The site on this target, an HTH cro/C1-type domain-containing protein from Bacteroidales, poses a problem of mixed chemistry. A loop with exposed hydrophobic side chains lies among polar and charged groups, so a binder must cover the greasy patch without stranding the hydrogen-bonding groups around it. All structures and binding effects described here are computed, and none has been measured.

Target sequence: MEKLTPQYHEAGALSFKDRYEALDEVPTPKQEFVRRIANATERSEQTVYNWLRGVFKPDKLCKKAISHELGAPVEILFPEGQPCEQ

Starting sequence of the 79-residue minibinder: ELDEEFVQKVIDIMAKYMPGEPPPEPKLVKDADGVEIPVFEGLNEILNKKADEGDDDAIKALLDELDKAVAEYEAEKNS

This is the structural model for those sequences.
């Protein structure tokens, strides 16, 4: 008779309430997006947030890395802000 | 809210790459939460000028200093 191996050990010590509360640590899709861009550009996540807030703008190299990561042209991702030039 | 220490760190970095001219002050705009943030539009002008001159070393140095200053500032504010 074979001895059964435990299969549920990643959260085995957590209580019922602890397991519910651990879901608060799940990153949101926006947090995952920021991490993905930070990794692709080799900049900090805070720099990516500052790009999104408008504090800084990404340089040409970072724009190219973002374009490659997202699979969209730089002109689509970073429009020049002239609505009559489509 | 405007953080004078952060703004000054960015201005000091920009000044290294703008000889003979003081760096422009940041523009204050409101983000989506209504909080005023600094926008450093002059930084893009410096980066574009260095790119036109082919000075990739200056671009890398500027971006590295900026990223380090951002990371250090955020770490201190969160301690």
């Amino acid at each position: 008779m074979e001895k059964l191996t435990p299969q549920y050990h990643e959260a085995g010590a957590l209580s019922f309430k602890d397991r519910y509360e651990a879901l608060d640590e799940v990153p949101t899709p926006k947090q995952e997006f920021v991490r993905r861009i930070a990794n692709a550009t080799e900049r900090s996540e805070q720099t990516v947030y500052n790009w999104l807030r408008g504090v800084f703008k990404p340089d040409k190299l970072c724009k190219k890395a973002i374009s490659h990561e997202l699979g969209a042209p730089v002109e689509i991702l970073f429009p020049e802000g002239q609505p009559c030039e489509q | 809210e405007l953080d004078e220490e952060f703004v000054q760190k960015v201005i000091d970095i920009m000044a290294k790459y703008m000889p003979g001219e003081p760096p422009p002050e940041p523009k204050l705009v409101k983000d989506a939460d209504g909080v005023e943030i600094p926008v450093f539009e002059g930084l893009n002008e410096i980066l574009n000028k260095k790119a036109d001159e082919g000075d990739d070393d200056a671009i890398k140095a500027l971006l590295d200093e900026l990223d380090k200053a951002v990371a250090e500032y955020e770490a201190e504010k969160n301690s």

The starting design has no reliable pose on the target and serves as the first running best.

## Trial 1

Leucine 66 to isoleucine, with glutamate 74 to aspartate, is predicted to be neutral. In this model Ile66 rests against target Phe56 and Asp74 against target Gln46, both from the binder's third helix. These plausible contacts bring no overall gain, and the starting design stays.

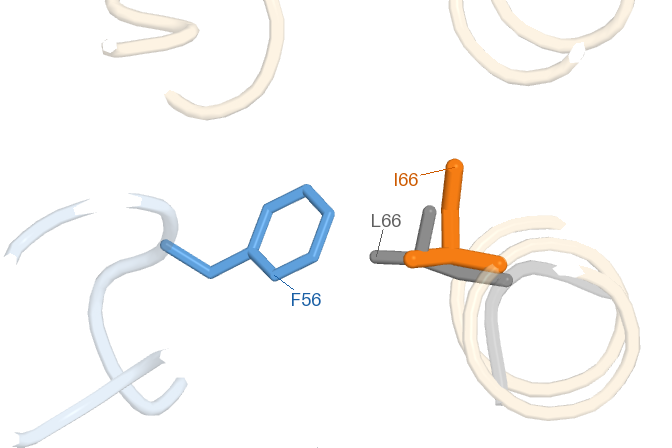
Leucine 66 to isoleucine near target Phe56, with the old side chain gray, the new one orange and target residues blue. Dashes in these pictures mark polar contacts in a single prediction; some don't hold up in repeat predictions, and the text doesn't count them.

## Trial 2

Leucine 63 to tyrosine and leucine 66 to tyrosine give a poorer predicted binder. Both put bulky rings with hydroxyl groups on the third helix, but no dependable pose emerges to show whether size or polarity matters.

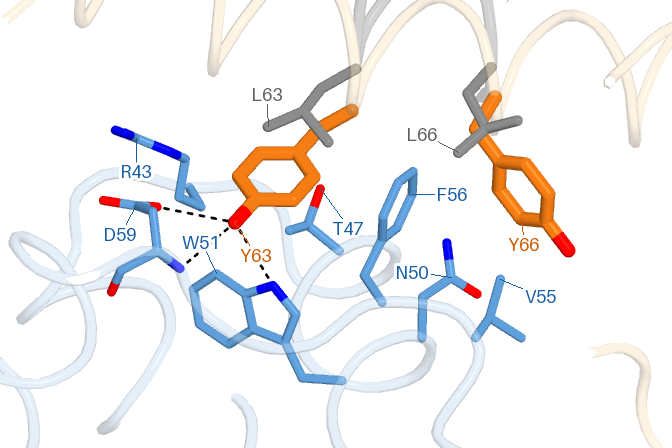
Leucines 63 and 66 to tyrosine, with target residues including Trp51, Val55 and Phe56.

## Trial 3

Together, leucine 43 to valine and asparagine 44 to valine are expected to reduce affinity. The placement remains uncertain. Valine favors helices only weakly, so an adjacent pair might unsettle the binder's second helix.

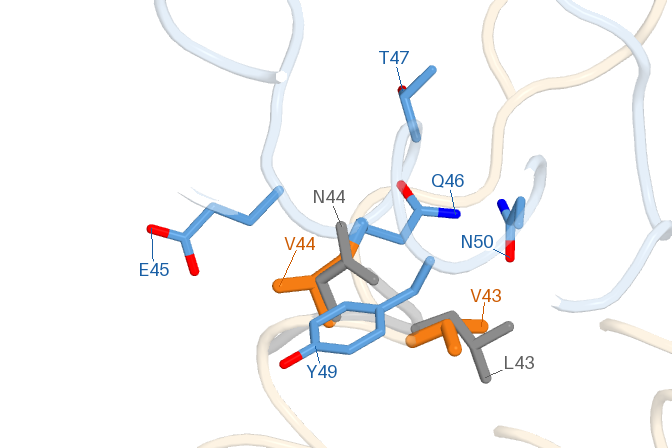
Leucine 43 and asparagine 44 to valine, with target residues including Gln46, Thr47 and Asn50.

## Trial 4

Asparagine 44 to methionine alone is predicted to be deleterious. A longer, nonpolar chain replaces an amide in the second helix, and there are no trustworthy contacts to explain the loss.

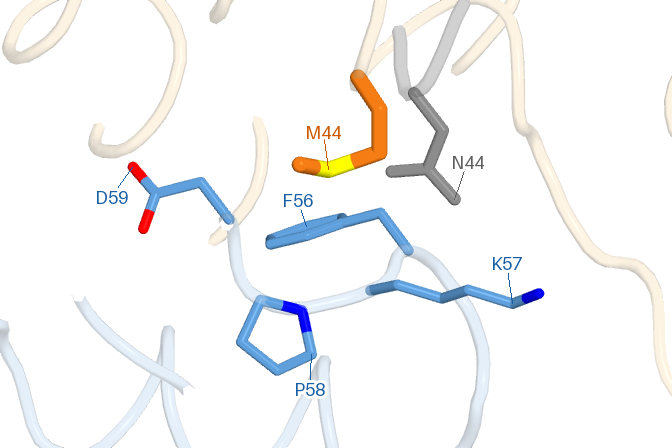
Asparagine 44 to methionine near target Phe56, Lys57, Pro58 and Asp59.

## Trial 5

Leucine 63 to aspartate is predicted to be damaging. The pose is still unresolved, though after the tyrosine pair this hints that the position prefers a nonpolar chain.

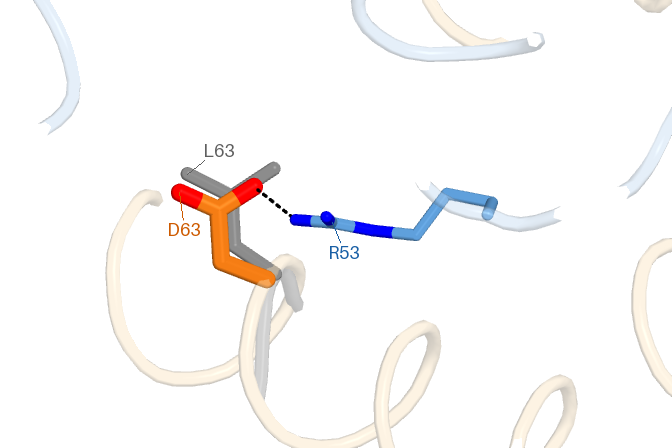
Leucine 63 to aspartate near target Arg53.

## Trial 6

With phenylalanine 40 to glutamine and leucine 66 to phenylalanine, the design is a poorer predicted binder. A binder loop loses an aromatic ring while the third helix gains one. No clear pose results, and their effects cannot be separated.

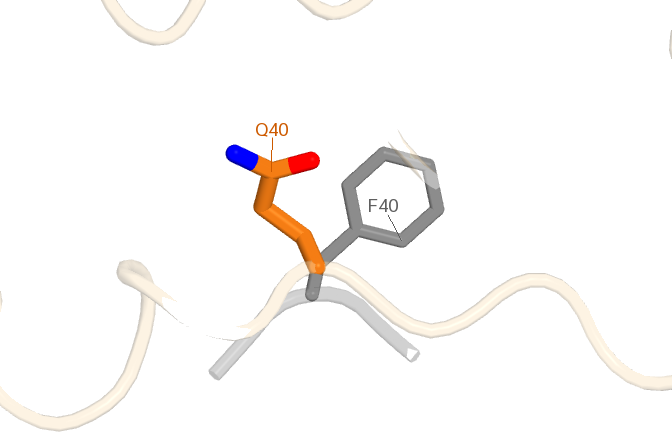
Phenylalanine 40 to glutamine, with no target residue close enough to draw.

## Trial 7

Isoleucine 37 to arginine is expected to reduce affinity. It puts a long, charged chain on the binder's second strand in place of a compact hydrophobic one. With the docking unsettled, the cause is unclear.

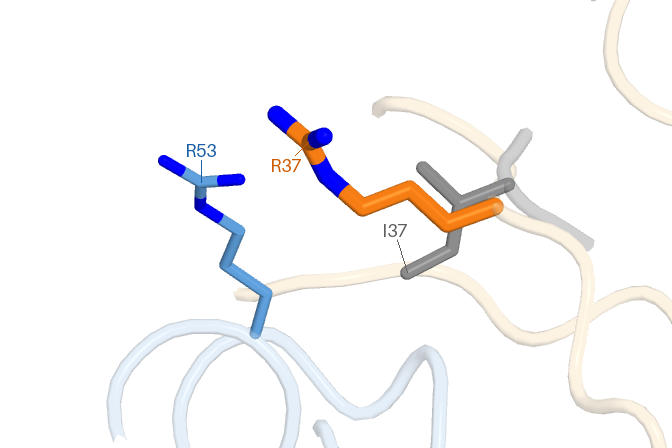
Isoleucine 37 to arginine near target Arg53.

## Trial 8

Leucine 47 to tyrosine, paired with asparagine 48 to aspartate, is predicted to be deleterious. The second helix gains both bulk and negative charge, and without a credible pose neither can be singled out. The starting design remains the running best.

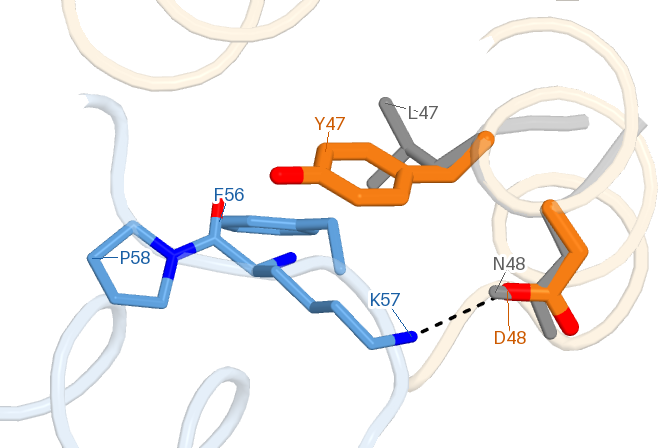
Leucine 47 to tyrosine and asparagine 48 to aspartate near target Phe56, Lys57 and Pro58.

## Trial 9

Leucine 63 to methionine makes a better predicted binder and becomes the running best. The complex now adopts a definite pose, with Met63 lying against target Asp59. Methionine keeps leucine's nonpolar character but is unbranched and flexible, which may help it fit where aspartate, and tyrosine as part of a pair, fare poorly.

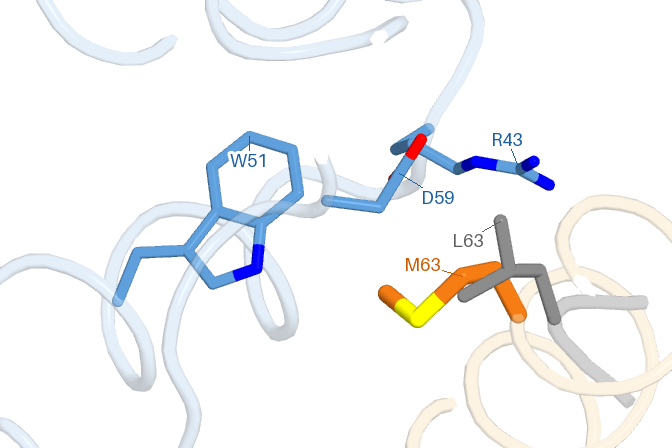
Leucine 63 to methionine near target Arg43, Trp51 and Asp59.

## Trial 10

Aspartate 67 to serine is predicted to destabilize the complex greatly. From the third helix, Asp67 packs against target Arg43 and Ser44 and hydrogen-bonds to the Ser44 backbone and the Ser44 and Thr47 side chains. With serine the pose dissolves, probably because one short hydroxyl cannot span that network.

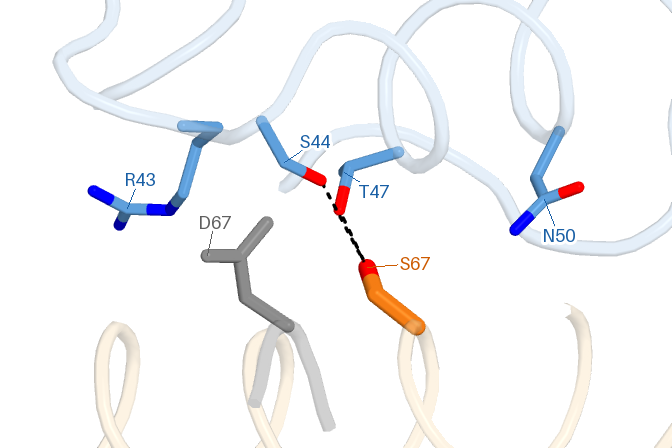
Aspartate 67 to serine near target Arg43, Ser44, Thr47 and Asn50.

## Trial 11

Asparagine 48 to aspartate and valine 70 to isoleucine are expected to enhance affinity greatly, and both are carried forward. Asn48 has no lasting partner, whereas Asp48 forms a salt bridge with target Lys57. In the third helix, Ile70 keeps valine's contacts with target Gln46 and Phe56 while offering an extra carbon. The gain comes even though binder Val10 and Phe40 leave target Phe56, and binder Ile37 leaves target Val55.

Either edit could be responsible. Asp48 also appears in the unfavorable pair with Tyr47, so it does not help regardless of context.

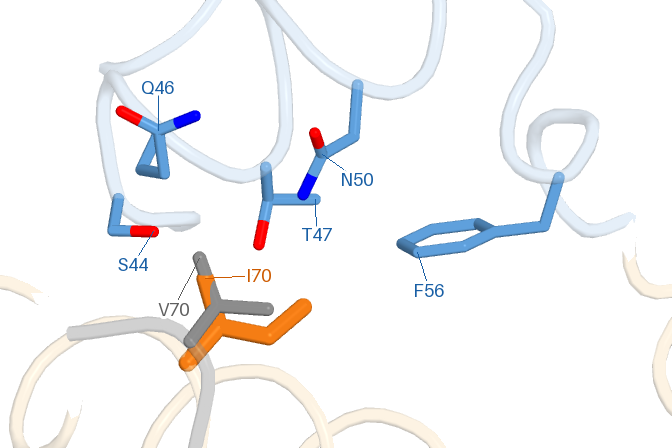
Valine 70 to isoleucine, with target residues including Gln46, Asn50 and Phe56.

## Trial 12

Glutamate 1 to serine, with aspartate 67 to asparagine, is predicted to stabilize the complex, giving a new running best. The binder's first residue makes no persistent target contact in either form. As the pose shifts, Asn67 gives up aspartate's hold on target Arg43 and Ser44, keeps a hydrogen bond to Thr47, adds one to Asn50 and packs against Gln46. An amide has aspartate's reach and can both donate and accept, which plausibly suits these neutral partners, although the edit is not tested alone.

Binder Ile37 and Phe40 return to target Val55 and Phe56, respectively, while binder Phe6 leaves Val55. Binder Asn44 loses its hydrogen bond to the target's Lys57 backbone, and Asp48 loses its salt bridge, ending up near the like-charged target Asp59. The improved design evidently manages without that bridge.

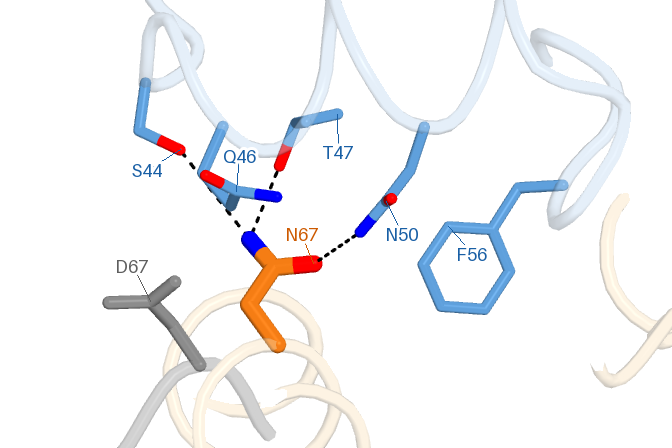
Aspartate 67 to asparagine, with target residues including Gln46, Thr47 and Asn50.

## Trial 13

Asparagine 44 to methionine plus glutamate 74 to aspartate yields a much poorer predicted binder. In the running best, Asn44 leans on target Lys57 and Glu74 forms a salt bridge with target Arg53; the variant has no reliable pose. Aspartate may be too short for that bridge, but Met44 is also suspect, given its earlier result alone.

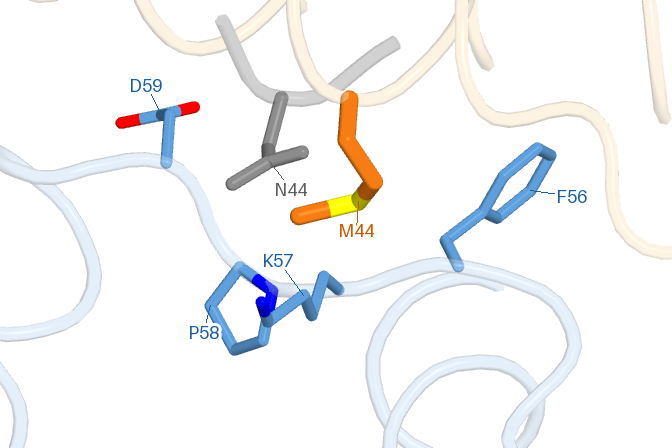
Asparagine 44 to methionine near target Phe56, Lys57, Pro58 and Asp59.

## Trial 14

Valine 39 to isoleucine and aspartate 64 to leucine are predicted to be highly damaging. On the second strand, Val39 only grazes target Gly54 and Val55, while Ile39 packs against Val55. On the third helix, Leu64 loses aspartate's faint contact with target Ser44. The pose moves, and binder Leu47 comes off target Asp59. Closer packing at one spot may displace the rest, though neither edit is isolated.

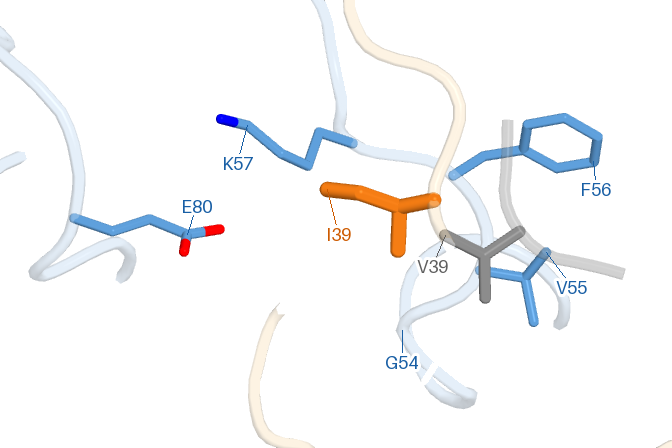
Valine 39 to isoleucine, with target residues including Gly54, Val55 and Phe56.

## Trial 15

Aspartate 56 to glutamate is predicted to be tolerated, and is not kept. Either acid reaches from the binder's third helix to form a salt bridge with target Arg43. Glutamate also avoids aspartate's close approach to target Glu42, but relieving that repulsion brings no evident benefit.

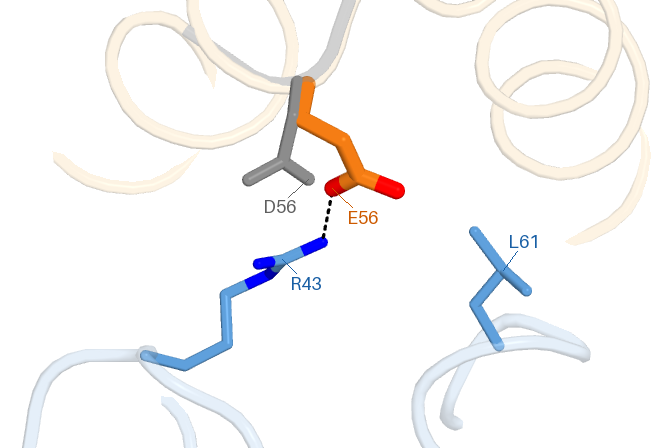
Aspartate 56 to glutamate near target Arg43 and Leu61.

## Trial 16

Aspartate 56 to glutamate, now with methionine 63 to leucine, is predicted to be neutral, leaving the running best in place. Glu56 again pairs with target Arg43, and Leu63 packs against target Phe56 as Met63 does in this pose. Binder Asp52 gains a salt bridge with target Lys60, while binder Ile37, Leu47 and Ile70 lose contact with target Val55, Asp59 and Phe56, respectively. Methionine's earlier advantage thus seems to depend on the surrounding interface.

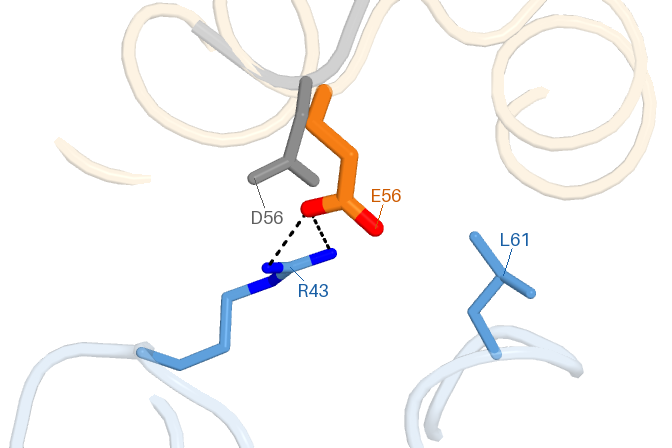
Aspartate 56 to glutamate near target Arg43 and Leu61.

## Trial 17

Isoleucine 37 to alanine is expected to reduce affinity sharply. Ile37 covers target Val55, and with only a methyl group left the pose is no longer dependable. Together with the arginine result, this suggests a need for hydrophobic bulk, whether for contact or to support the binder's strand.

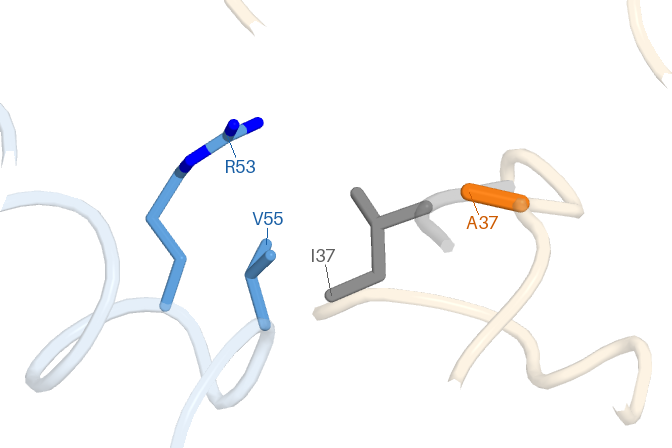
Isoleucine 37 to alanine near target Arg53 and Val55.

## Trial 18

Alanine 15 to asparagine and alanine 58 to isoleucine are predicted to be tolerated, and are not carried forward. These positions, in the binder's first and third helices, hold no steady target contact before or after. Binder Asp48 picks up packing against target Asp59, to little effect.

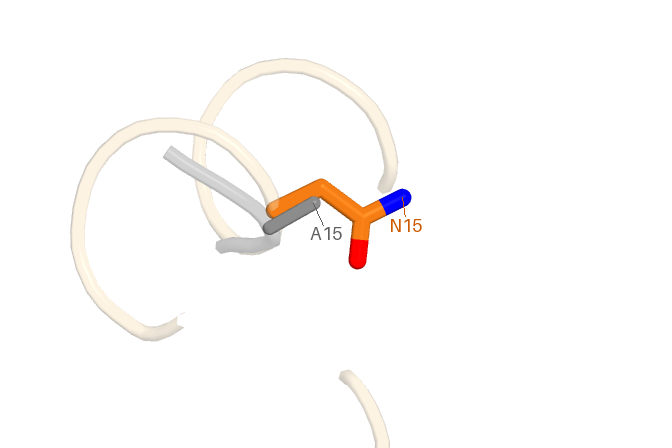
Alanine 15 to asparagine, with no target residue close enough to draw.

## What the predictions favor

The overall best is the design from trial 12, carrying Ser1, Asp48, Met63, Asn67 and Ile70. It is a far better predicted binder than the start, with a confidently modelled interface.

Final sequence: SLDEEFVQKVIDIMAKYMPGEPPPEPKLVKDADGVEIPVFEGLNEILDKKADEGDDDAIKALMDELNKAIAEYEAEKNS

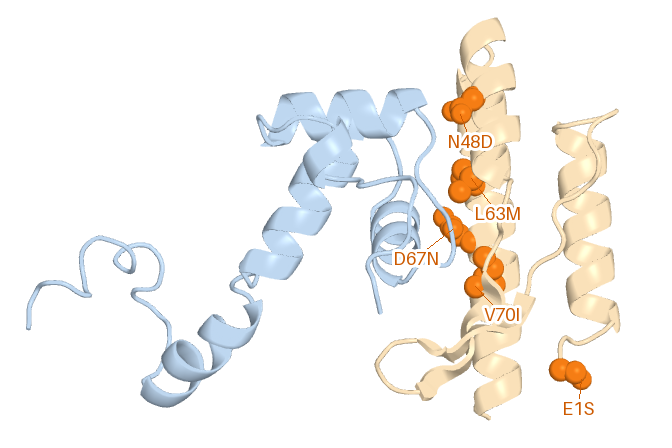
The final complex, with the target pale blue, the binder pale orange and side chains that differ from the start as orange spheres.

The predictions favor a hydrophobic cover for the target's loop. Binder Phe40, Leu43, Met63, Leu66 and Ile70 surround target Phe56, with leucine also acceptable at 63 in the established interface. Binder Ile37 and Phe40 cover target Val55, to which Phe40 adds a backbone-to-backbone hydrogen bond.

Beside this patch, binder position 67 wants a polar group with enough reach, here asparagine bonding to target Thr47 and Asn50. Binder Asn44, Leu47, Asp48 and Ala51 follow the target from Lys57 to Leu61, with Asp48 hydrogen-bonding to the backbone of target Lys60. Complementary charges complete the interface: binder Asp56 with target Arg43, binder Lys60 with target Glu42, and binder Glu74 with target Arg53.

The edits to avoid in the binder are alanine or arginine at 37, methionine at 44, aspartate at 63 and serine at 67. Added bulk also calls for caution, since the pairs introducing aromatic rings, and the pair at 39 and 64, all give poorer predicted binders.